User: The target is an HTH-type transcriptional regulator from Planctomycetota: MSTETTSSVQSEPADASGSALSRSREAFISHWGEMGTSWGVPRSLAEIHALLFIEGRPLCTDEIMERRGVSRGNVSTTLRQLSEWGIVTRVRIRGDRKDYFEAEQDVWNLLSLIVRARKRRELEPLLAALEDARALASDAEDAPKEDRKETKAHLDRLKSMHDALRRLDRLSDRFIGRGGKGLDVAVRLLTPLL

The starting binder is a nanobody: EVQLVESGGGVVQPGGSLRLSCAASGFTFSSNNMKWYRQAAGIERELIARINSQGETWYVDSVKGRFTISRDNSENTMYLQMNSLRAEDTGLYYCAKLEFNFGNPSGGPIWGQGTLVTVSS

Here is the predicted structure of the unmutated complex.
Amino acid sequence: MSTETTSSVQSEPADASGSALSRSREAFISHWGEMGTSWGVPRSLAEIHALLFIEGRPLCTDEIMERRGVSRGNVSTTLRQLSEWGIVTRVRIRGDRKDYFEAEQDVWNLLSLIVRARKRRELEPLLAALEDARALASDAEDAPKEDRKETKAHLDRLKSMHDALRRLDRLSDRFIGRGGKGLDVAVRLLTPLL
Amino acid sequence: EVQLVESGGGVVQPGGSLRLSCAASGFTFSSNNMKWYRQAAGIERELIARINSQGETWYVDSVKGRFTISRDNSENTMYLQMNSLRAEDTGLYYCAKLEFNFGNPSGGPIWGQGTLVTVSS
Repeated sequence: MSTETTSSVQSEPADASGSALSRSREAFISHWGEMGTSWGVPRSLAEIHALLFIEGRPLCTDEIMERRGVSRGNVSTTLRQLSEWGIVTRVRIRGDRKDYFEAEQDVWNLLSLIVRARKRRELEPLLAALEDARALASDAEDAPKEDRKETKAHLDRLKSMHDALRRLDRLSDRFIGRGGKGLDVAVRLLTPLL
Repeated sequence: EVQLVESGGGVVQPGGSLRLSCAASGFTFSSNNMKWYRQAAGIERELIARINSQGETWYVDSVKGRFTISRDNSENTMYLQMNSLRAEDTGLYYCAKLEFNFGNPSGGPIWGQGTLVTVSS
């Protein structure tokens, strides 16, 4: 394991004297931030999460502000969002007034939490919208005779999409399981085949 | 179903030693940061030691130098070696991990049942 870079010395600018470990951490944070934007999250949110993950210890708000150069408001809002997703949790130390935060280190549980968040935000509303559309089209089944074939075809298409998405929803529940254990086990069993 | 089972508590004289164990199951132990808390009578549980997945440790000042946290990832077990025990170390000792759940921003520790340590002459 790498040693911590302990600065016991006259301060030089961090970017002028960065260690290989420091550069590696920053590369991870930057890459994770870029991936986050492709997933529709703010870059700073993804970078703060990456920082918490790679440091391996709880960090307080002031440390996060200093390390990322972001405002207290941004950090506070970001930590609330990450905590809602379940990928960051507050750590209290008795007698210390600072709030500390720790990121989930189990990558498979982290992935399952992200999938759950996207299911809630994207898949569930789409299923609801399809149910609404099917209900509206069912009201139209009393339409004039010349429209009945078209209405049935429309309902069949809606049903096809809804059934496929519902199946996907159930499948993801089975494979992601509680904390991603089902997926982790499946990957471990299949890894020799890949 | 996360399960944490503490053991190794008992009665010991001041200056004595005890080694606590925490058997863990229901999660990937080697990927998880683990913690010891203690609870004296009339006091909230307090974090006294933690060890991350890479083995880096932290201790509250009152136990630093006397307690040593360690882990054996092959046995899914965490330990707390307690030396130079004092009367104020008396209490119920819990092993814990943080819970990371979607939709629960408060999160918090998942606890075992605890193991009692009594330091008395």

Where do they meet?

Reply: The nanobody is modelled against the target's strands around Thr89 and Glu102, the neighboring loops, and helical stretches around Trp85 and Arg116. CDR3 covers much of this site, joined by CDR1, CDR2 and a little of the framework. Numbering is sequential along each chain, with no antibody scheme. Every structure and effect on binding here is computed from a prediction of the interface, and none is measured. Each design makes one swap in the baseline, the best binder so far, and is compared with it.

User: What does L98V do in CDR3?

Reply: This design ranks far lower. The binder's Leu98 rests against Thr89, Val91 and Glu102 on the target's strands, whereas with valine the nanobody cannot be placed reliably. Valine is also hydrophobic, but it is shorter and branches nearer the backbone, so it probably cannot fill the same space.

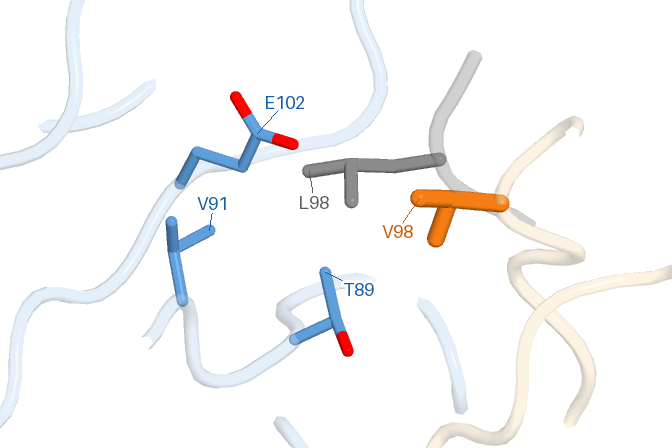
L98V is shown with the old side chain in gray, the new one in orange, and target residues Thr89, Val91 and Glu102 in blue. These views use one predicted model apiece and draw its polar contacts as dashes; the discussion ignores those that don't recur across predictions.

User: And E99R, beside it?

Reply: It is expected to reduce affinity sharply. The binder's Glu99 hydrogen-bonds through its backbone to the target's Thr89, and the arginine version has no dependable binding position. Arginine has the same backbone atoms, so that contact alone doesn't explain the drop. Reversing the charge may disturb the loop's shape.

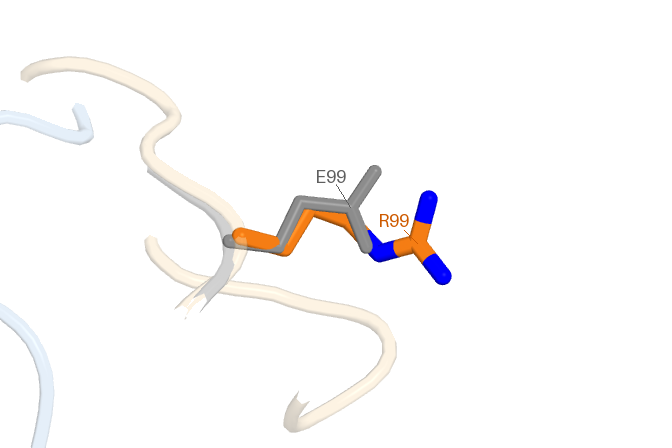
E99R is overlaid on the baseline's pose, with no target residue near enough to draw.

User: How does F100K fare?

Reply: It ranks far below the baseline. In CDR3, Phe100 lies against the target from Gly86 through Thr89, and against Ala103 and Glu104. With lysine, no convincing complex emerges. A thin, charged chain is probably a poor substitute for a broad ring on this surface.

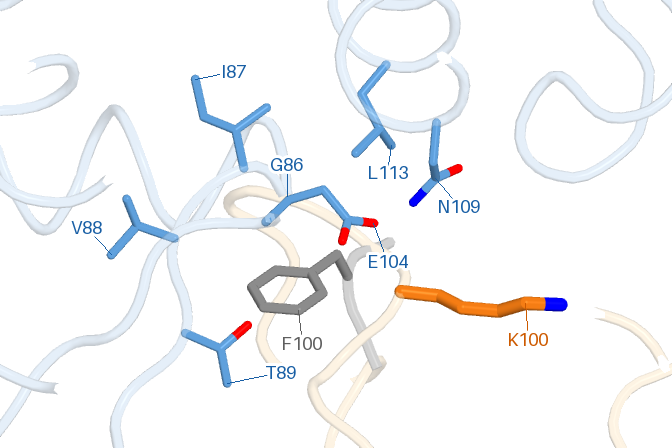
F100K is overlaid on the baseline's pose near target residues including Gly86, Ile87, Val88 and Thr89.

User: What about N33G in CDR1?

Reply: Predicted affinity is greatly reduced. The binder's Asn33 sits against the target's Glu102 and hydrogen-bonds to it, while the glycine design's placement is uncertain. Glycine removes the amide that can donate to that carboxylate and also loosens the backbone. Either could contribute.

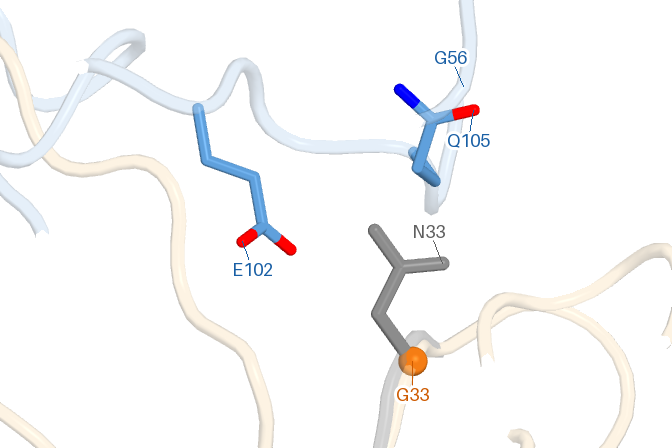
N33G is superimposed on the baseline's pose beside target residues Gly56, Glu102 and Gln105.

User: What happens with N52Q in CDR2?

Reply: The design ranks much lower. The binder's Asn52 forms a hydrogen bond with the backbone of the target's Gly56, but with glutamine the prediction finds no clear docking arrangement. The amide is retained on a longer chain, which suggests that exact reach matters here.

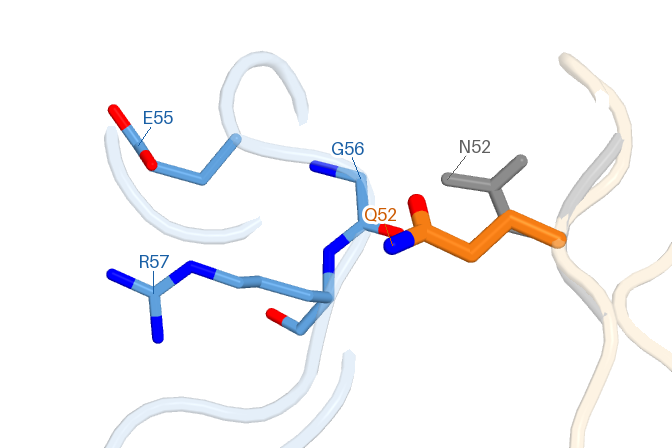
N52Q is overlaid on the baseline's pose near target residues Glu55, Gly56 and Arg57.

User: Back in CDR3, what does F100R do?

Reply: A large reduction in affinity is expected. The binder's Phe100 covers the target patch around Val88 and Ala103, and arginine leaves the whole complex in doubt. Its tip is flat but charged, so, as with lysine, burying it is probably costly.

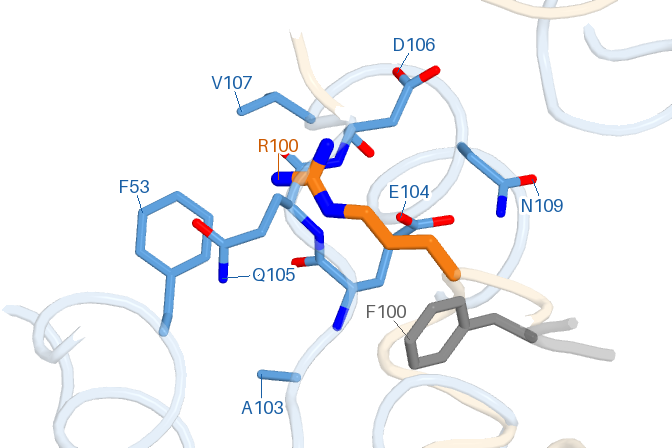
F100R is superimposed on the baseline's pose near target residues including Ala103, Glu104, Gln105 and Asp106.

User: And N101R?

Reply: This design ranks higher, so N101R is carried forward in the new baseline. In CDR3, Asn101 only grazes the target's Ser83, Glu84, Gly86 and Leu113. Arg101 is similarly peripheral, brushing the same residues apart from Ser83. A positive charge may suit the nearby acidic Glu84, but no salt bridge appears, and the contacts don't explain the gain.

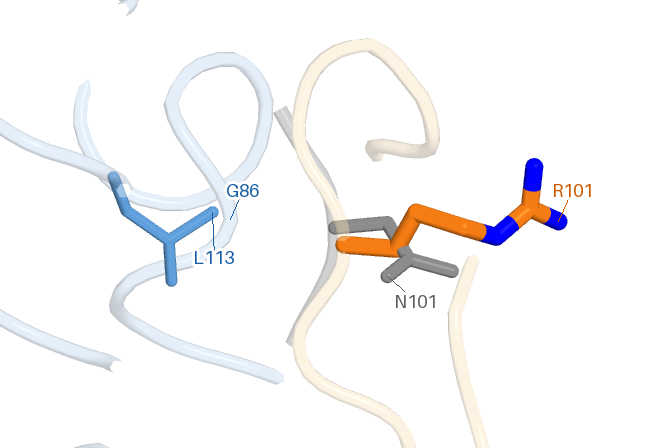
N101R is shown with target residues Gly86 and Leu113.

User: How about Q54G in CDR2?

Reply: The ranking is essentially unchanged, and the baseline keeps Gln54. Neither glutamine nor glycine makes lasting contact with the target, so this side chain seems to contribute little to the interface.

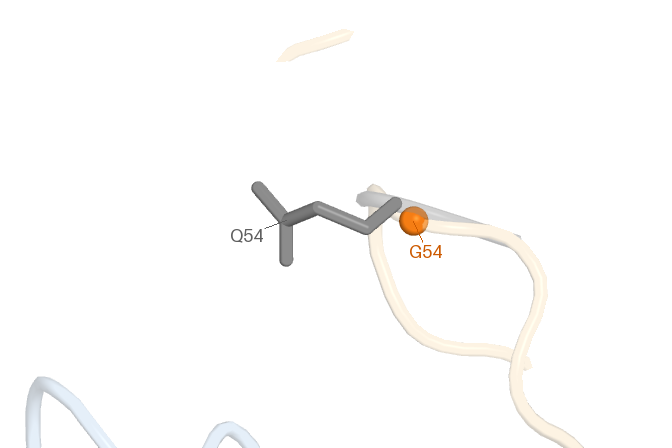
Q54G is shown with no target residue close enough to draw.

User: What does G103L do in CDR3?

Reply: It is expected to reduce affinity greatly. The binder's Gly103 makes a backbone-to-backbone hydrogen bond with the target's Glu84, and the leucine design has no trustworthy placement. That close approach may need the lack of a side chain, or a backbone bend that glycine adopts easily.

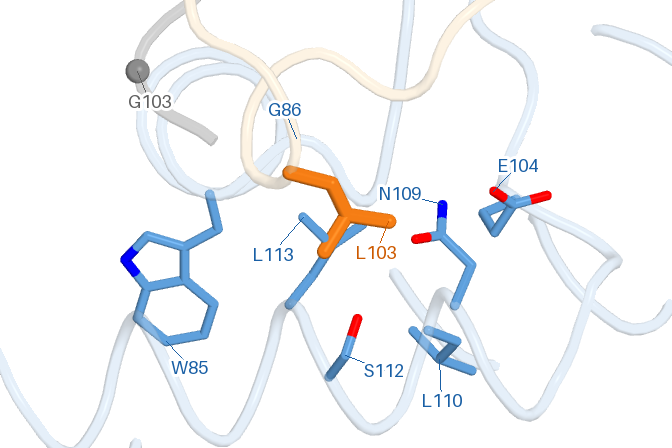
G103L is overlaid on the baseline's pose among target residues including Trp85, Gly86, Asn109 and Leu113.

User: Where does L98Q land?

Reply: Far lower than the baseline. The binder's Gln98 still meets the target's Thr89 but gives up leucine's contacts with Val91 and Glu102. Elsewhere in the binder, Asn33 no longer packs against the target's Glu102, and Glu99 loses its backbone hydrogen bond to Thr89. The binder's Arg50 gains a hydrogen bond to the backbone of the target's Gly56, which evidently doesn't compensate. Together with L98V, this suggests that the position needs both leucine's reach and its nonpolar character.

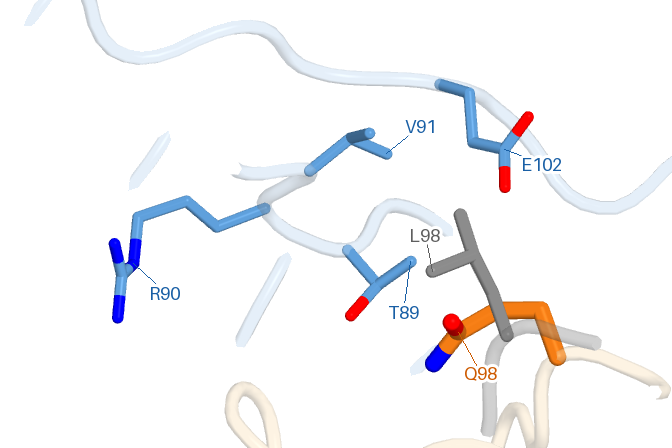
L98Q is shown with target residues Thr89, Arg90, Val91 and Glu102.

User: What about S53T in CDR2?

Reply: This swap is expected to enhance affinity, and it joins N101R in the baseline. The binder's Ser53 only skims the target's Gln105, whereas Thr53 settles against it. Threonine keeps the hydroxyl and adds a methyl group, which plausibly fills a small gap beside this target loop.

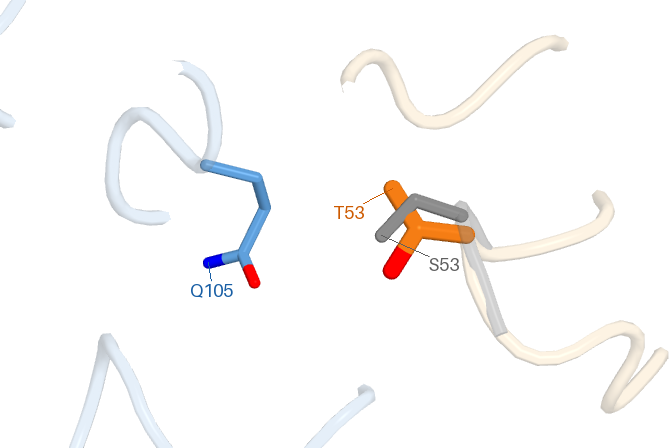
S53T is shown beside the target's Gln105.

User: How does G103K compare?

Reply: It ranks much lower. With lysine, the nanobody has no well-defined position, so the backbone bond from its Gly103 to the target's Glu84 has no clear counterpart. Lysine could in principle pair with that glutamate, but, as with leucine, adding a side chain appears to be the problem.

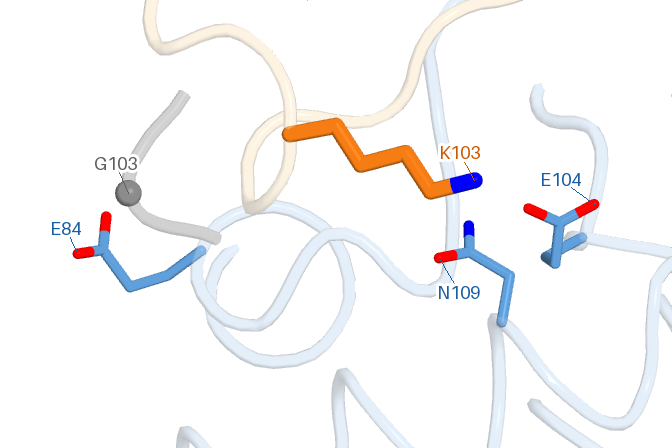
G103K is superimposed on the baseline's pose near target residues Glu84, Glu104 and Asn109.

User: And F100L?

Reply: Predicted affinity falls steeply. In this baseline, the binder's Phe100 spans the target's Gly86 through Thr89 and Glu102 through Glu104, while leucine yields no reliable complex. Leucine is uncharged, so charge alone cannot account for all the losses at this position. The ring's size and flat shape probably matter.

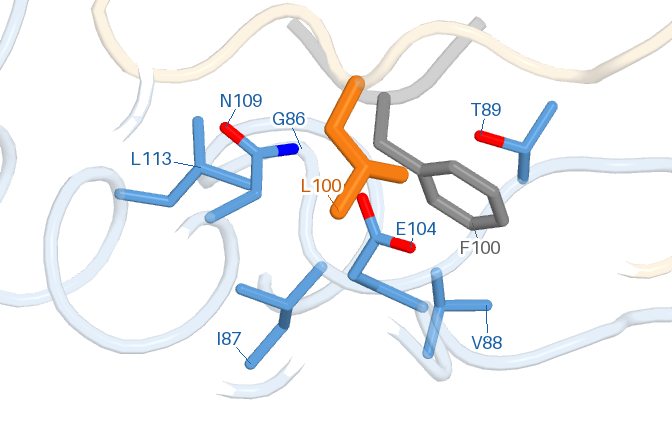
F100L is overlaid on the baseline's pose near target residues including Ile87, Val88, Thr89 and Glu104.

User: What does N32F do in CDR1?

Reply: The design ranks far lower. The binder's Asn32 makes only glancing contact with the target's Glu104 and Asp106, yet phenylalanine leaves the binding arrangement unresolved. Such light contacts don't explain so large a loss. A bulky nonpolar ring may suit this acidic loop poorly, or it may distort CDR1.

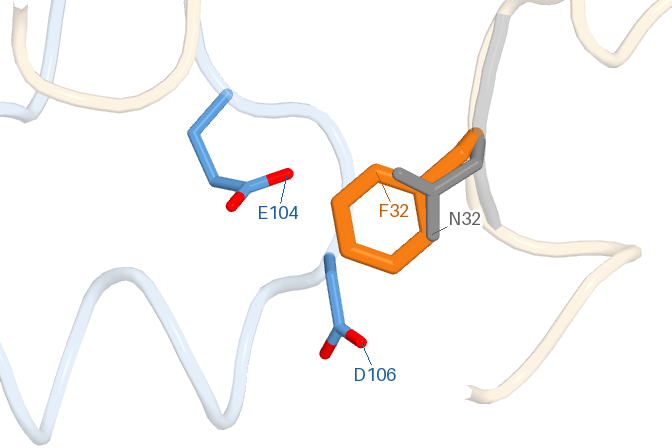
N32F is superimposed on the baseline's pose beside target residues Glu104 and Asp106.

User: What happens with G103R?

Reply: It is expected to reduce affinity severely. Where the binder's Gly103 bonds to the backbone of the target's Glu84, arginine gives no credible docked structure. Nonpolar and charged replacements fare alike, which points to limited room or backbone geometry, though all those tried are bulky.

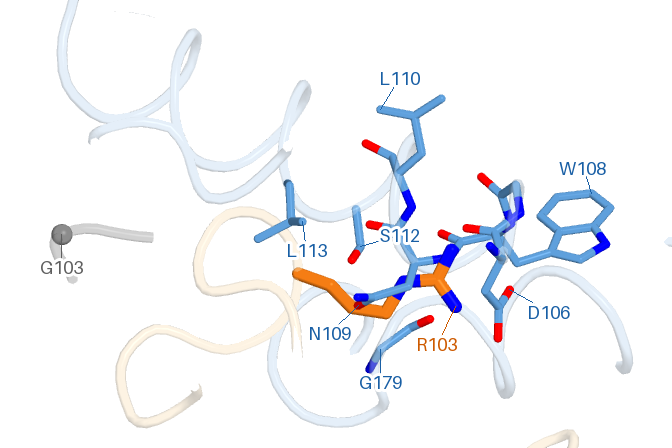
G103R is overlaid on the baseline's pose among target residues including Asp106, Trp108, Asn109 and Leu113.

User: How does N104Q fare in CDR3?

Reply: It ranks about level with the baseline, which keeps Asn104. That asparagine lightly brushes the target's Ser83 and Glu84, and glutamine makes no consistent contact. Those marginal touches seem to count for little.

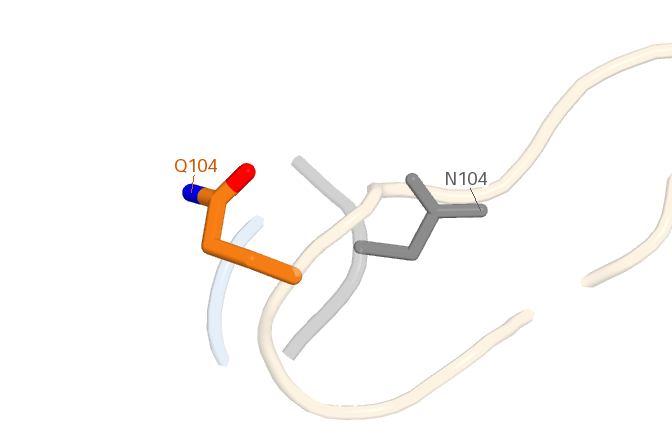
N104Q is shown with no target residue near enough to draw.

User: Which design is best overall?

Reply: The one carrying N101R and S53T: EVQLVESGGGVVQPGGSLRLSCAASGFTFSSNNMKWYRQAAGIERELIARINTQGETWYVDSVKGRFTISRDNSENTMYLQMNSLRAEDTGLYYCAKLEFRFGNPSGGPIWGQGTLVTVSS

It ranks far higher than the start, and its interface is predicted with moderate confidence. Besides Thr53 meeting the target's Gln105, the binder's Ser31 now shares a backbone hydrogen bond with the target's Asp106. The binder's Lys35 and Trp58 also rest against the target's Val91 and Ile93, respectively. The starting hydrogen bond from the binder's Gly26 backbone to the target's Lys181 no longer appears. These wider shifts cannot be assigned to either swap alone.

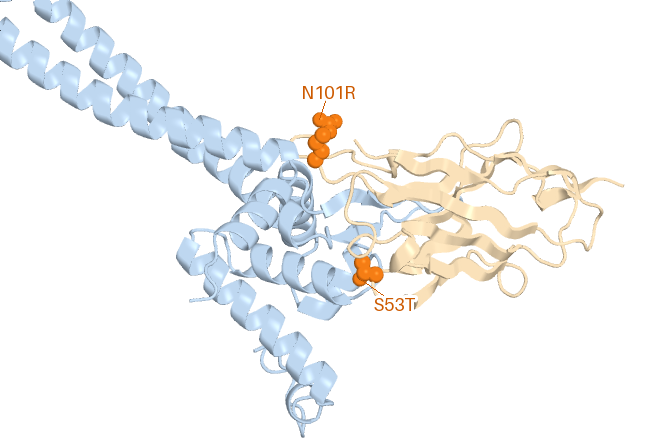
The whole final complex is shown with the target in pale blue, the binder in pale orange, and the side chains changed by N101R and S53T as orange spheres.

User: So what does this target want from a binder?

Reply: The predictions favor a closely fitted CDR3, with leucine at 98 against the target's strands, an aromatic ring at 100, glutamate retained at 99, and glycine at 103 for the backbone approach to the target's Glu84. They also favor short amides at binder positions 33 and 52, bonding to the target's Glu102 and Gly56. At the edges, threonine at 53 and arginine at 101 are preferred, while the swaps tried at 54 and 104 make little difference.

Other modelled contacts remain untested by swaps. The binder's Phe102 lies against the target's helices around Trp85 and Arg116, and its Lys35 and Glu46 form salt bridges with the target's Glu102 and Arg94.

In the binder, the predictions argue against a shorter or polar residue at 98, charge reversal at 99, losing the ring at 100, removing the side chain at 33, lengthening it at 52, and adding bulk at 32 or 103.